Side-chain choices in a minibinder for a DUF6922 protein

The site on this DUF6922 domain-containing protein from Marinilabiliaceae poses a mixed chemical problem. Its helices present oily leucine, isoleucine and aromatic side chains, while charged groups sit close by. A binder has to cover the nonpolar surface and accommodate those charges, which are costly to take out of water. Everything said here about structures and binding outcomes comes from computation, not measurement.

Target sequence: MNTEAAKIRPNVSRRAFWDIDYNTIDWENNSQYLIIKVIERGKLQDLFELIKYYGKEKIKKELIGAQKLPQRTFDFARTYFAVNKEDFQCSISRL

Starting minibinder, 80 residues: MPKEDAKKIFKALAEVHGGPKAFVDHIRREAKEEGMSLGEVLYMVAKLYLILEEGVEDEKEAERRAEETAKFLLELVKQQ

Here is the predicted structure of the unmutated complex.
């Protein structure tokens, strides 16, 4: 039955995705990569759309569970999720 | 209380950025990159903190609190 609400793609700007085909992005199967890409290269408004789409708990889990995080994304996670450095599984990428 | 929220947010962000002046430099850079005023950037930062760290689920409430919190954040930023 078609009574379930269709999963809506997040209303995230194309800024972070200039290097790939925006219309083919699979938001369900690439969440960690996409979350990091938006934090690194997206607009501030895009962060609110990520929260609407994934929920804050999924975003938190993806970030603290990542094997590798850029410094900006690591700082973001520490600031907004009140987590300590030891909560992360990753080494920090230096750019 | 928005004033106390602003102090907490400022302290947390200053620590992450390596000090109050480094945080303020970051905010100015974000404003330039986004084409926004300092106040607008601080509003979005406050809203983000309220939604994520404080767990405010009602977007209109987060917006209202962020608007007031941003006023006090701007005062703290100008003191740097």
């Amino acid at each position: 039955m078609n009574t379930e609400a269709a999963k809506i793609r997040p209303n995230v700007s194309r800024r972070a995705f200039w290097d790939i085909d925006y219309n083919t992005i699979d938001w369900e199967n690439n969440s960690q990569y996409l979350i990091i890409k938006v934090i690194e290269r997206g607009k501030l408004q895009d962060l609110f759309e990520l929260i609407k789409y994934y929920g804050k708990e999924k975003i938190k889990k993806e970030l603290i569970g990542a094997q590798k995080l850029p410094q900006r994304t690591f700082d973001f996670a520490r600031t907004y999720f009140a987590v300590n450095k030891e909560d992360f599984q990753c080494s920090i990428s230096r750019l | 209380m928005p004033k106390e929220d602003a102090k907490k947010i400022f302290k947390a962000l200053a620590e992450v950025h390596g000090g109050p002046k480094a945080f303020v430099d970051h905010i100015r850079r974000e404003a330039k990159e986004e084409g926004m005023s300092l106040g607008e950037v601080l509003y979005m930062v406050a809203k983000l903190y309220l939604i994520l760290e404080e767990g405010v689920e009602d977007e209109k409430e987060a917006e209202r609190r962020a608007e007031e919190t941003a006023k006090f954040l701007l005062e703290l930023v100008k003191q740097q």

In the starting model, binder helix 3 lies across the target's nonpolar surface, and helices 1, 2 and 4 reach residues around it. Each step makes a substitution in the incumbent, the best design so far, and is judged against that design.

1. E53, on binder helix 3, only grazes target Y80, F81 and A82. If the binder carried E53R, would its predicted binding get stronger? Yes, much stronger, and this variant becomes the incumbent. R53 hydrogen-bonds to the backbone of target T79, rests against Y80 and A82, and shares a backbone-to-backbone hydrogen bond with Y80. Arginine probably suits the spot because it is long and, unlike glutamate, can donate hydrogen bonds to backbone carbonyls.

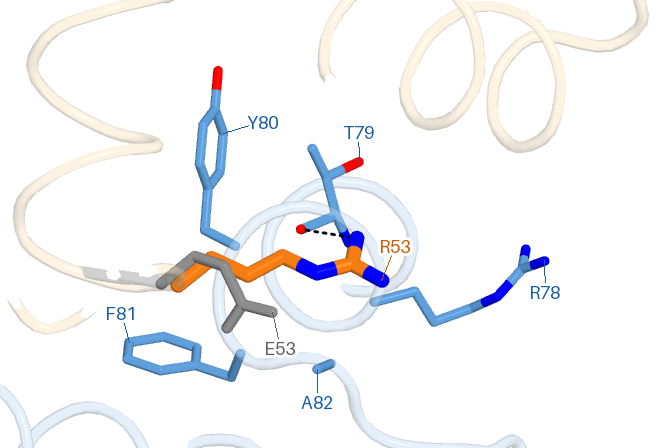
E53R, with the old side chain in gray, the new one in orange, and target R78, T79, Y80, F81 and A82 in blue. Dashes in these pictures mark polar contacts in a single prediction; the text goes by what most predictions agree on, which may be fewer bonds.

2. G55 sits in a binder loop, in faint contact with target K56. Would G55D be a step backward for this binder? No, the prediction is more like standing still, and the incumbent stays. D55 forms a salt bridge with target K56, and binder E34 gains contact with target K43. The new ion pair may only just repay the cost of displacing water and giving up a flexible glycine.

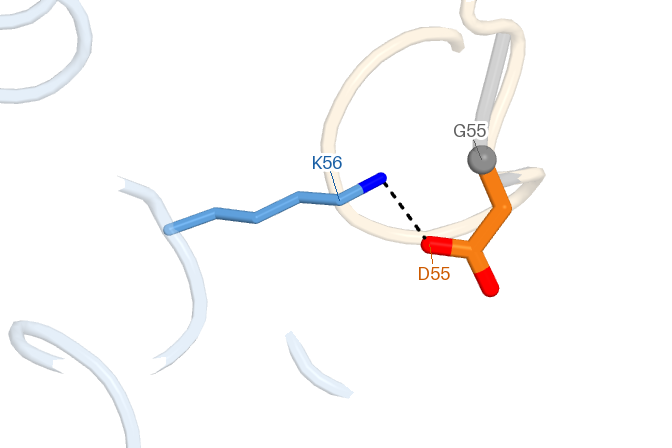
G55D beside target K56.

3. E34, on binder helix 2, forms a salt bridge with target R15, touches target L44 and hydrogen-bonds to its backbone. Weaker or stronger: the binder with E34L? Weaker in the model, so glutamate stays. Leucine lies against target K43 and L44 but makes neither polar interaction, and nonpolar contact apparently cannot make up the difference.

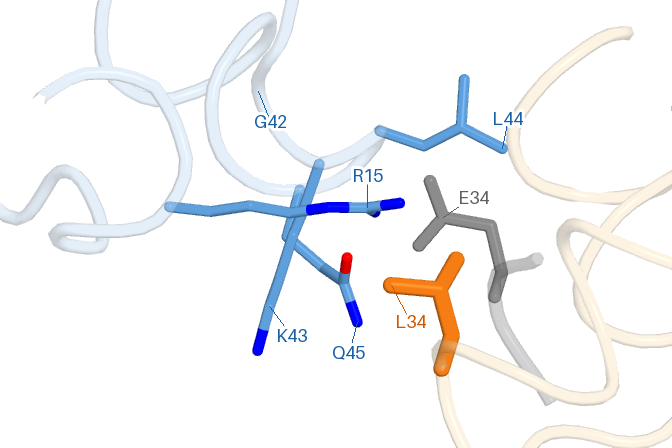
E34L with target R15, G42, K43, L44 and Q45.

4. E34R reverses the charge of that same binder glutamate, the partner of target R15 and L44. Would predicted binding get stronger with this substitution? No, it would weaken instead, and the incumbent holds. R34 still touches target L44 and hydrogen-bonds to the G42 backbone, but sits near the positive R72. Contacts also shift elsewhere: binder V16 moves from target D75 to R78, and binder Y49 leaves target Y80. As with leucine, losing the glutamate's polar interactions is the likely cost, perhaps compounded by repulsion.

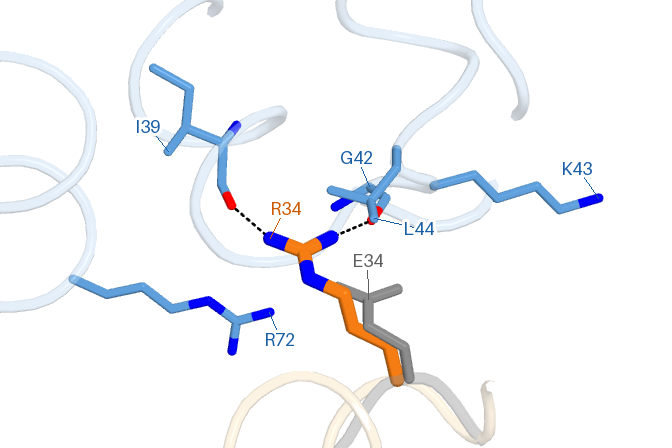
E34R, with the old binder laid onto the new pose, near target G42, K43, L44 and R72.

5. L48, on binder helix 3, nestles among target L47, F48 and Y80. Would L48F be a step backward? Yes, predicted binding worsens greatly, and leucine is kept. The ring retains those neighbors and adds target I51, while binder E34 loses its hydrogen bond to the target L44 backbone. The extra bulk may disturb how the binder sits, despite touching more of the target.

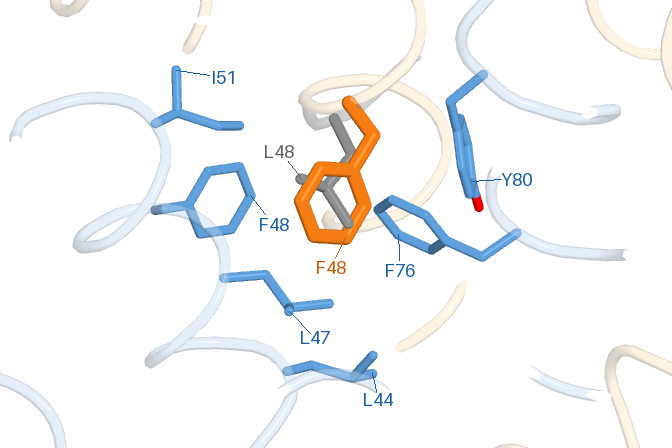
L48F among target L44, L47, F48, I51, F76 and Y80.

6. Tyrosine offers a ring with a hydroxyl where binder L48 meets target L47, F48 and Y80. Weaker or stronger: the binder with L48Y? Far weaker by prediction, so the incumbent stands. Y48 keeps those contacts, reaches target L44 and hydrogen-bonds to its backbone, while binder E34 loses its own bond to that backbone. The hydroxyl does not seem to compensate for a ring's poor fit.

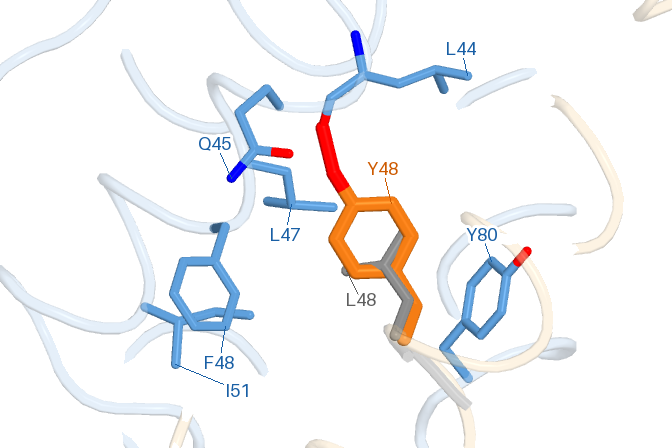
L48Y among target L44, Q45, L47, F48, I51 and Y80.

7. L52, on binder helix 3, is surrounded by target I51, K56, F76, Y80 and F81. If the binder carried L52M, would its modelled binding get stronger? No, it would weaken, and the substitution is dropped. Methionine keeps these partners except target F76, and binder E34 loses its hydrogen bond to target L44. Branched leucine plausibly fills the space better than a slender, flexible chain.

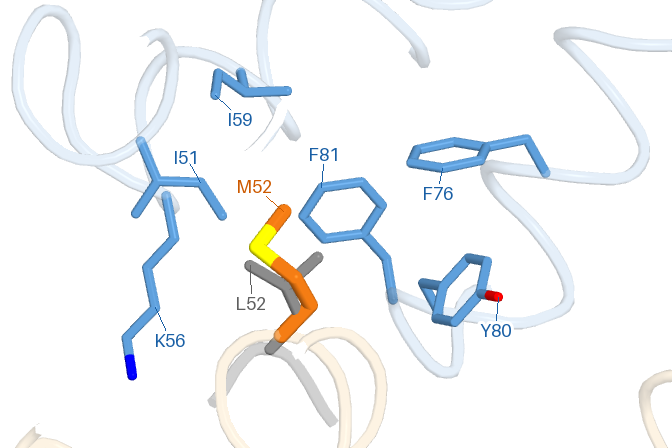
L52M with target I51, K56, F76, Y80 and F81.

8. G55L puts a nonpolar side chain on the binder loop where glycine brushes target K56. Would that set the binder back? No, computed binding hardly moves, and glycine remains. L55 finds no lasting target contact. Other contacts trade places: for example, binder E33 pairs with target R15 while binder E30 loses its salt bridge to target R72. With aspartate also making little difference, this position seems to contribute little.

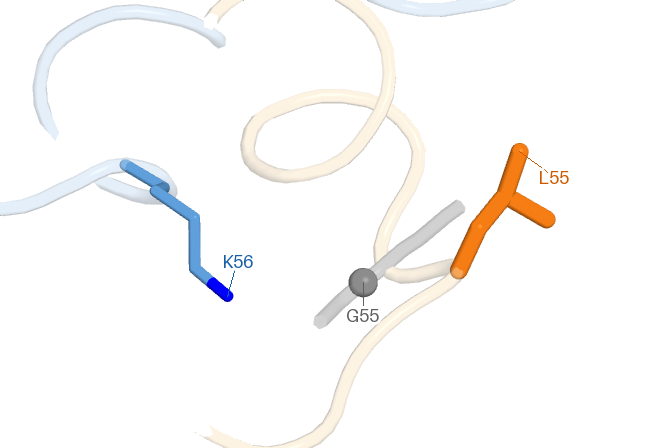
G55L with target K56.

9. Valine shortens the side chain with which binder L48 reaches target L47, F48 and Y80. Weaker or stronger: the binder with L48V? Much weaker in the prediction, leaving the incumbent in place. V48 reaches only target Y80, and binder E34 again loses its hydrogen bond to target L44. Since larger rings and a smaller branch all fare badly, the position appears to need leucine's size and shape.

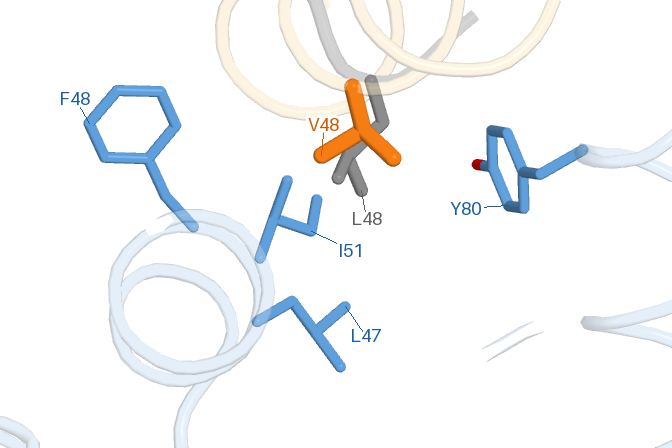
L48V facing target L47, F48, I51 and Y80.

10. Binder R53 hydrogen-bonds to the target backbone at T79 and Y80 and leans on Y80 and A82. If the binder carried R53L, would binding be expected to strengthen? No, it is expected to weaken, so arginine carries on. Leucine contacts target Y80, F81 and A82 without those hydrogen bonds. Binder E33 gains a salt bridge to target R72, but binder V16, E34 and Y49 each lose an interaction. This suggests that arginine's polar tip supplies something nonpolar contact cannot.

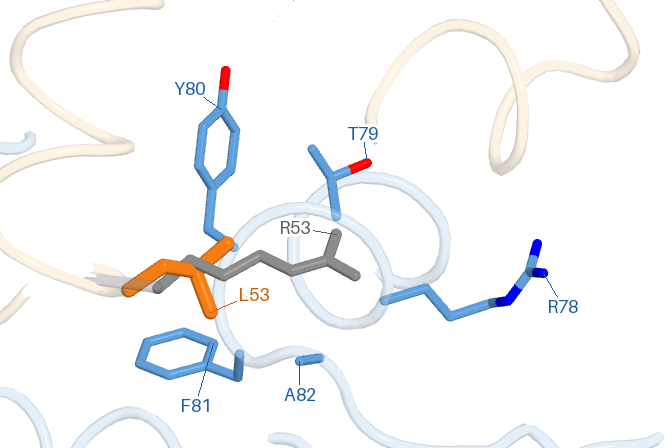
R53L alongside target R78, T79, Y80, F81 and A82.

11. E33, on binder helix 2, makes only glancing contact with target R15. Would E33K be a step backward? No, it is a predicted step forward, and the incumbent now carries E33K/E53R. K33 lies near target R72, another positive charge, so its own contacts do not explain the gain. Binder V16 now touches target R78 and makes a backbone hydrogen bond to it, so the benefit may be indirect.

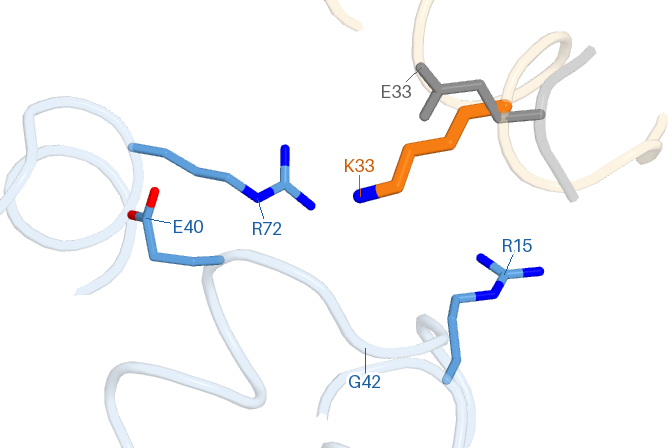
E33K near target R15, E40, G42 and R72.

12. E59, on binder helix 4, forms a salt bridge with target K52 in the starting design but scarcely reaches it in the incumbent. Weaker or stronger: the binder with E59A? Far weaker by prediction, and glutamate is retained. The variant cannot be placed on the target with confidence. So faint a contact does not explain so large a loss, though longer-range attraction or support for the binder's fold could be involved.

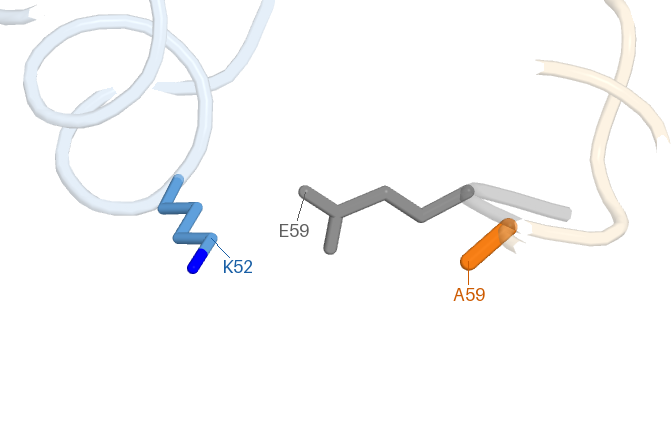
E59A, with the variant laid onto the earlier design's pose, beside target K52.

13. L13, on binder helix 1, rests against target T79. If the binder carried L13N, would its computed binding get stronger? Yes, it would, and the incumbent becomes L13N/E33K/E53R. N13 hardly meets target T79, and no new contact accounts for the improvement. A smaller, polar residue may simply be easier to accommodate here.

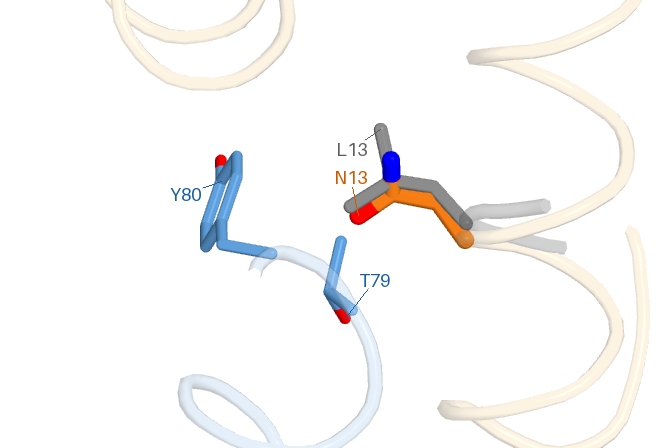
L13N next to target T79 and Y80.

14. L52Y introduces a large ring where the binder's leucine meets target I51, K56, F76, Y80 and F81. Would this be a step backward? Yes, modelled binding worsens sharply, and leucine stays. Y52 touches target K56 and F81 and hydrogen-bonds to the K56 backbone, but gives up I51, F76 and Y80. Among other shifts, binder H17 gains a hydrogen bond to target T79 and binder V16 loses one to target R78. Tyrosine probably cannot fit where leucine sits.

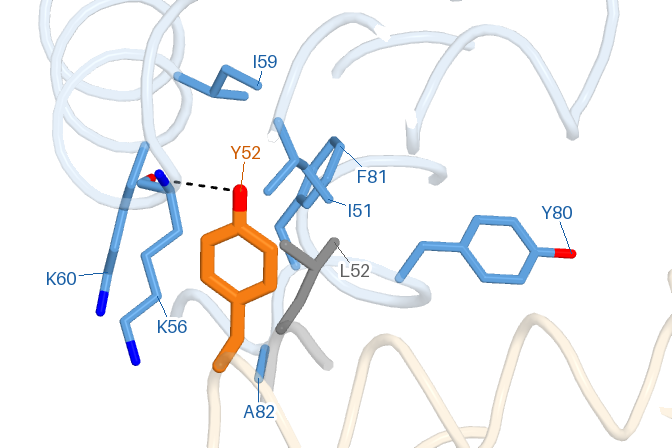
L52Y among target I51, K56, I59, K60, Y80 and F81.

15. Y49, on binder helix 3, lies against target Y80. Weaker or stronger: the binder with Y49F? Neither, according to the prediction, so the incumbent is unchanged. Phenylalanine preserves the contact with target Y80, although binder V16 loses its backbone hydrogen bond to target R78. The tyrosine hydroxyl appears dispensable.

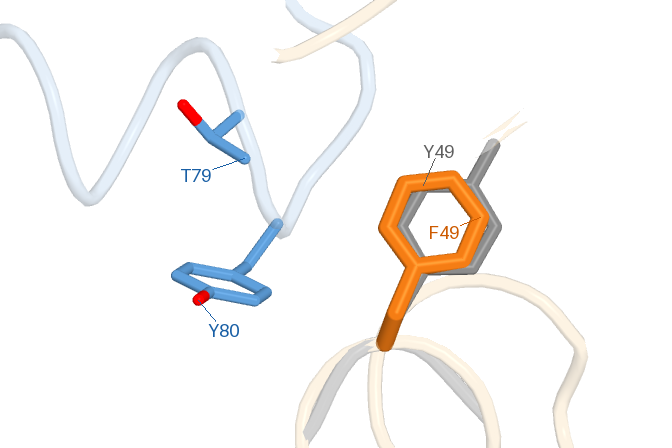
Y49F beside target T79 and Y80.

16. In the incumbent, binder E34 pairs with target R15, touches K43 and L44, and hydrogen-bonds to the L44 backbone. If the binder carried E34W, would its predicted hold tighten? No, it would loosen, and glutamate remains. Tryptophan lies against target R15 and L44 without either polar interaction. Binder H17 gains contact with target D75, while binder V41 parts from target L44. Like leucine and arginine, it points to the value of the carboxylate here.

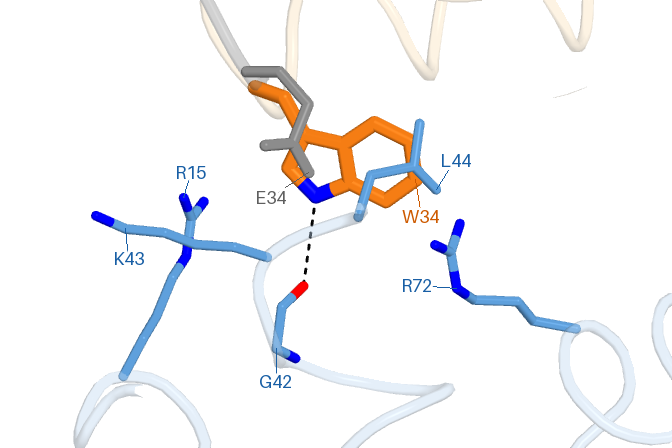
E34W with target R15, G42, K43, L44 and R72.

17. L52E puts a negative charge where the binder's leucine contacts target K56 as well as I51, F76, Y80 and F81. Would it set the binder back? Yes, predicted binding is far worse, and the incumbent holds. No reliable bound arrangement emerges, so new contacts cannot be assigned. Burying a carboxylate among mostly nonpolar groups probably costs more than a nearby lysine could repay.

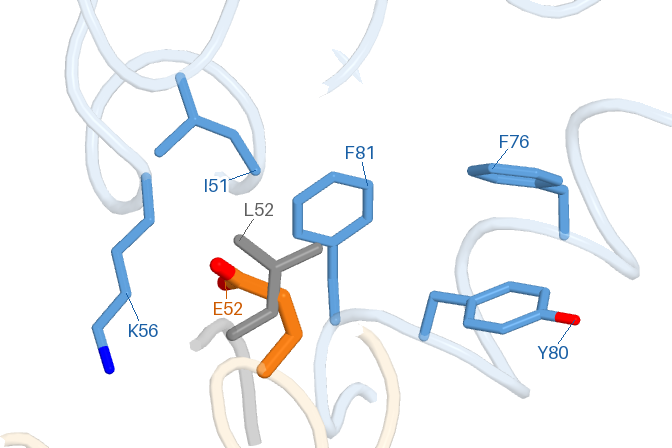
L52E with target I51, K56, F76, Y80 and F81.

18. M44, on binder helix 3, covers target L44 and F48. Weaker or stronger: the binder with M44W? Weaker in the model, so methionine is kept. Tryptophan retains both partners and adds target Q45, but binder V41 loses contact with target L44. The rigid ring may hold the neighboring turn of the helix away from the target.

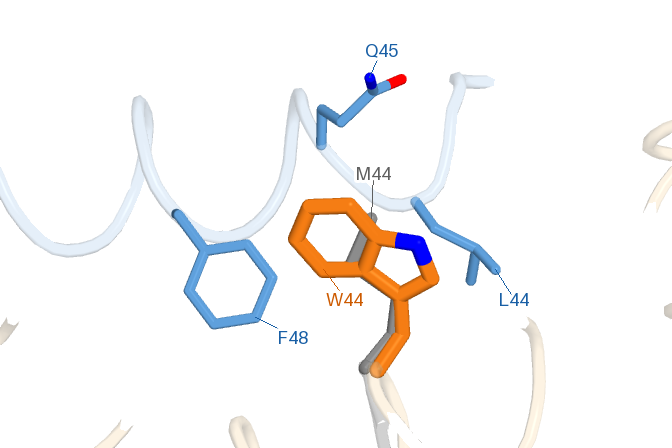
M44W facing target L44, Q45 and F48.

19. Binder I51, also on helix 3, leans on target F48. If the binder carried I51K, would its predicted binding get stronger? No, it would stay about the same, and isoleucine remains. Lysine also contacts target F48, perhaps using its hydrocarbon stem while its charged tip stays in water.

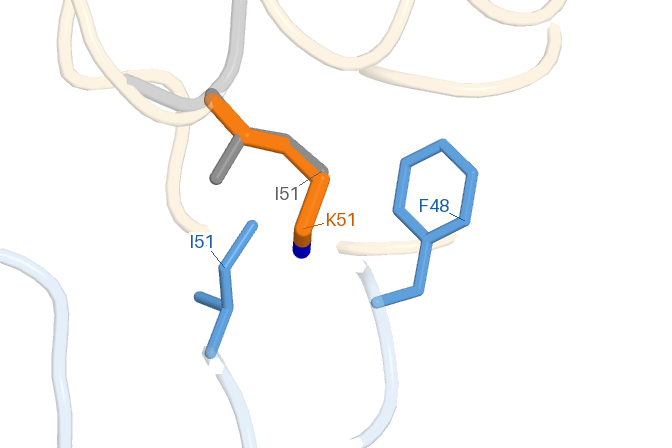
Binder substitution I51K beside target F48 and I51.

The best design overall carries L13N/E33K/E53R. It is predicted to bind far better than the starting design, and its interface is modelled with confidence.

Final sequence: MPKEDAKKIFKANAEVHGGPKAFVDHIRREAKKEGMSLGEVLYMVAKLYLILREGVEDEKEAERRAEETAKFLLELVKQQ

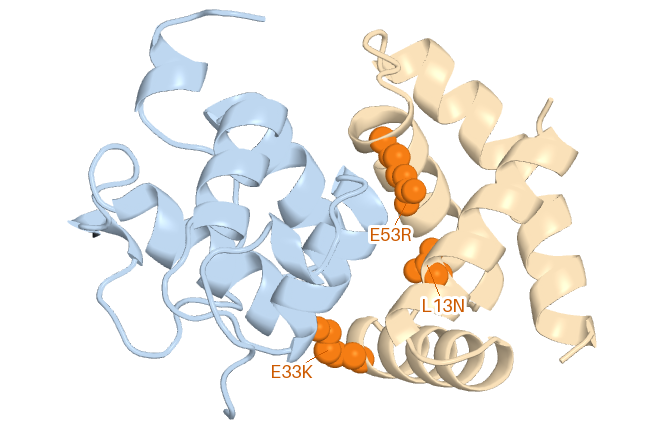
The whole final complex, with the target in pale blue, the binder in pale orange and the side chains of L13N/E33K/E53R as orange spheres.

Against this target, the predictions favor a closely fitted nonpolar core on binder helix 3. L48 meets target L47, F48 and Y80, while binder L52 sits among target I51, K56, F76, Y80 and F81. Leucine outperforms every alternative tried at both positions, which argues against aromatic rings at either, valine at 48, and methionine or especially glutamate at 52. At binder position 44, methionine is preferred to tryptophan.

Around that core, the predictions favor particular polar groups: glutamate at binder position 34 for target R15 and the L44 backbone, and arginine at binder position 53 for the target T79 backbone. They also favor keeping binder E59 and using N13 and K33, although direct contacts explain these preferences poorly. Binder positions 49, 51 and 55 tolerate the substitutions tried. The main thing to avoid is trading a well-fitted leucine or the polar interactions of binder E34 and R53 for extra bulk or a new contact, since each such trade here lowers predicted binding.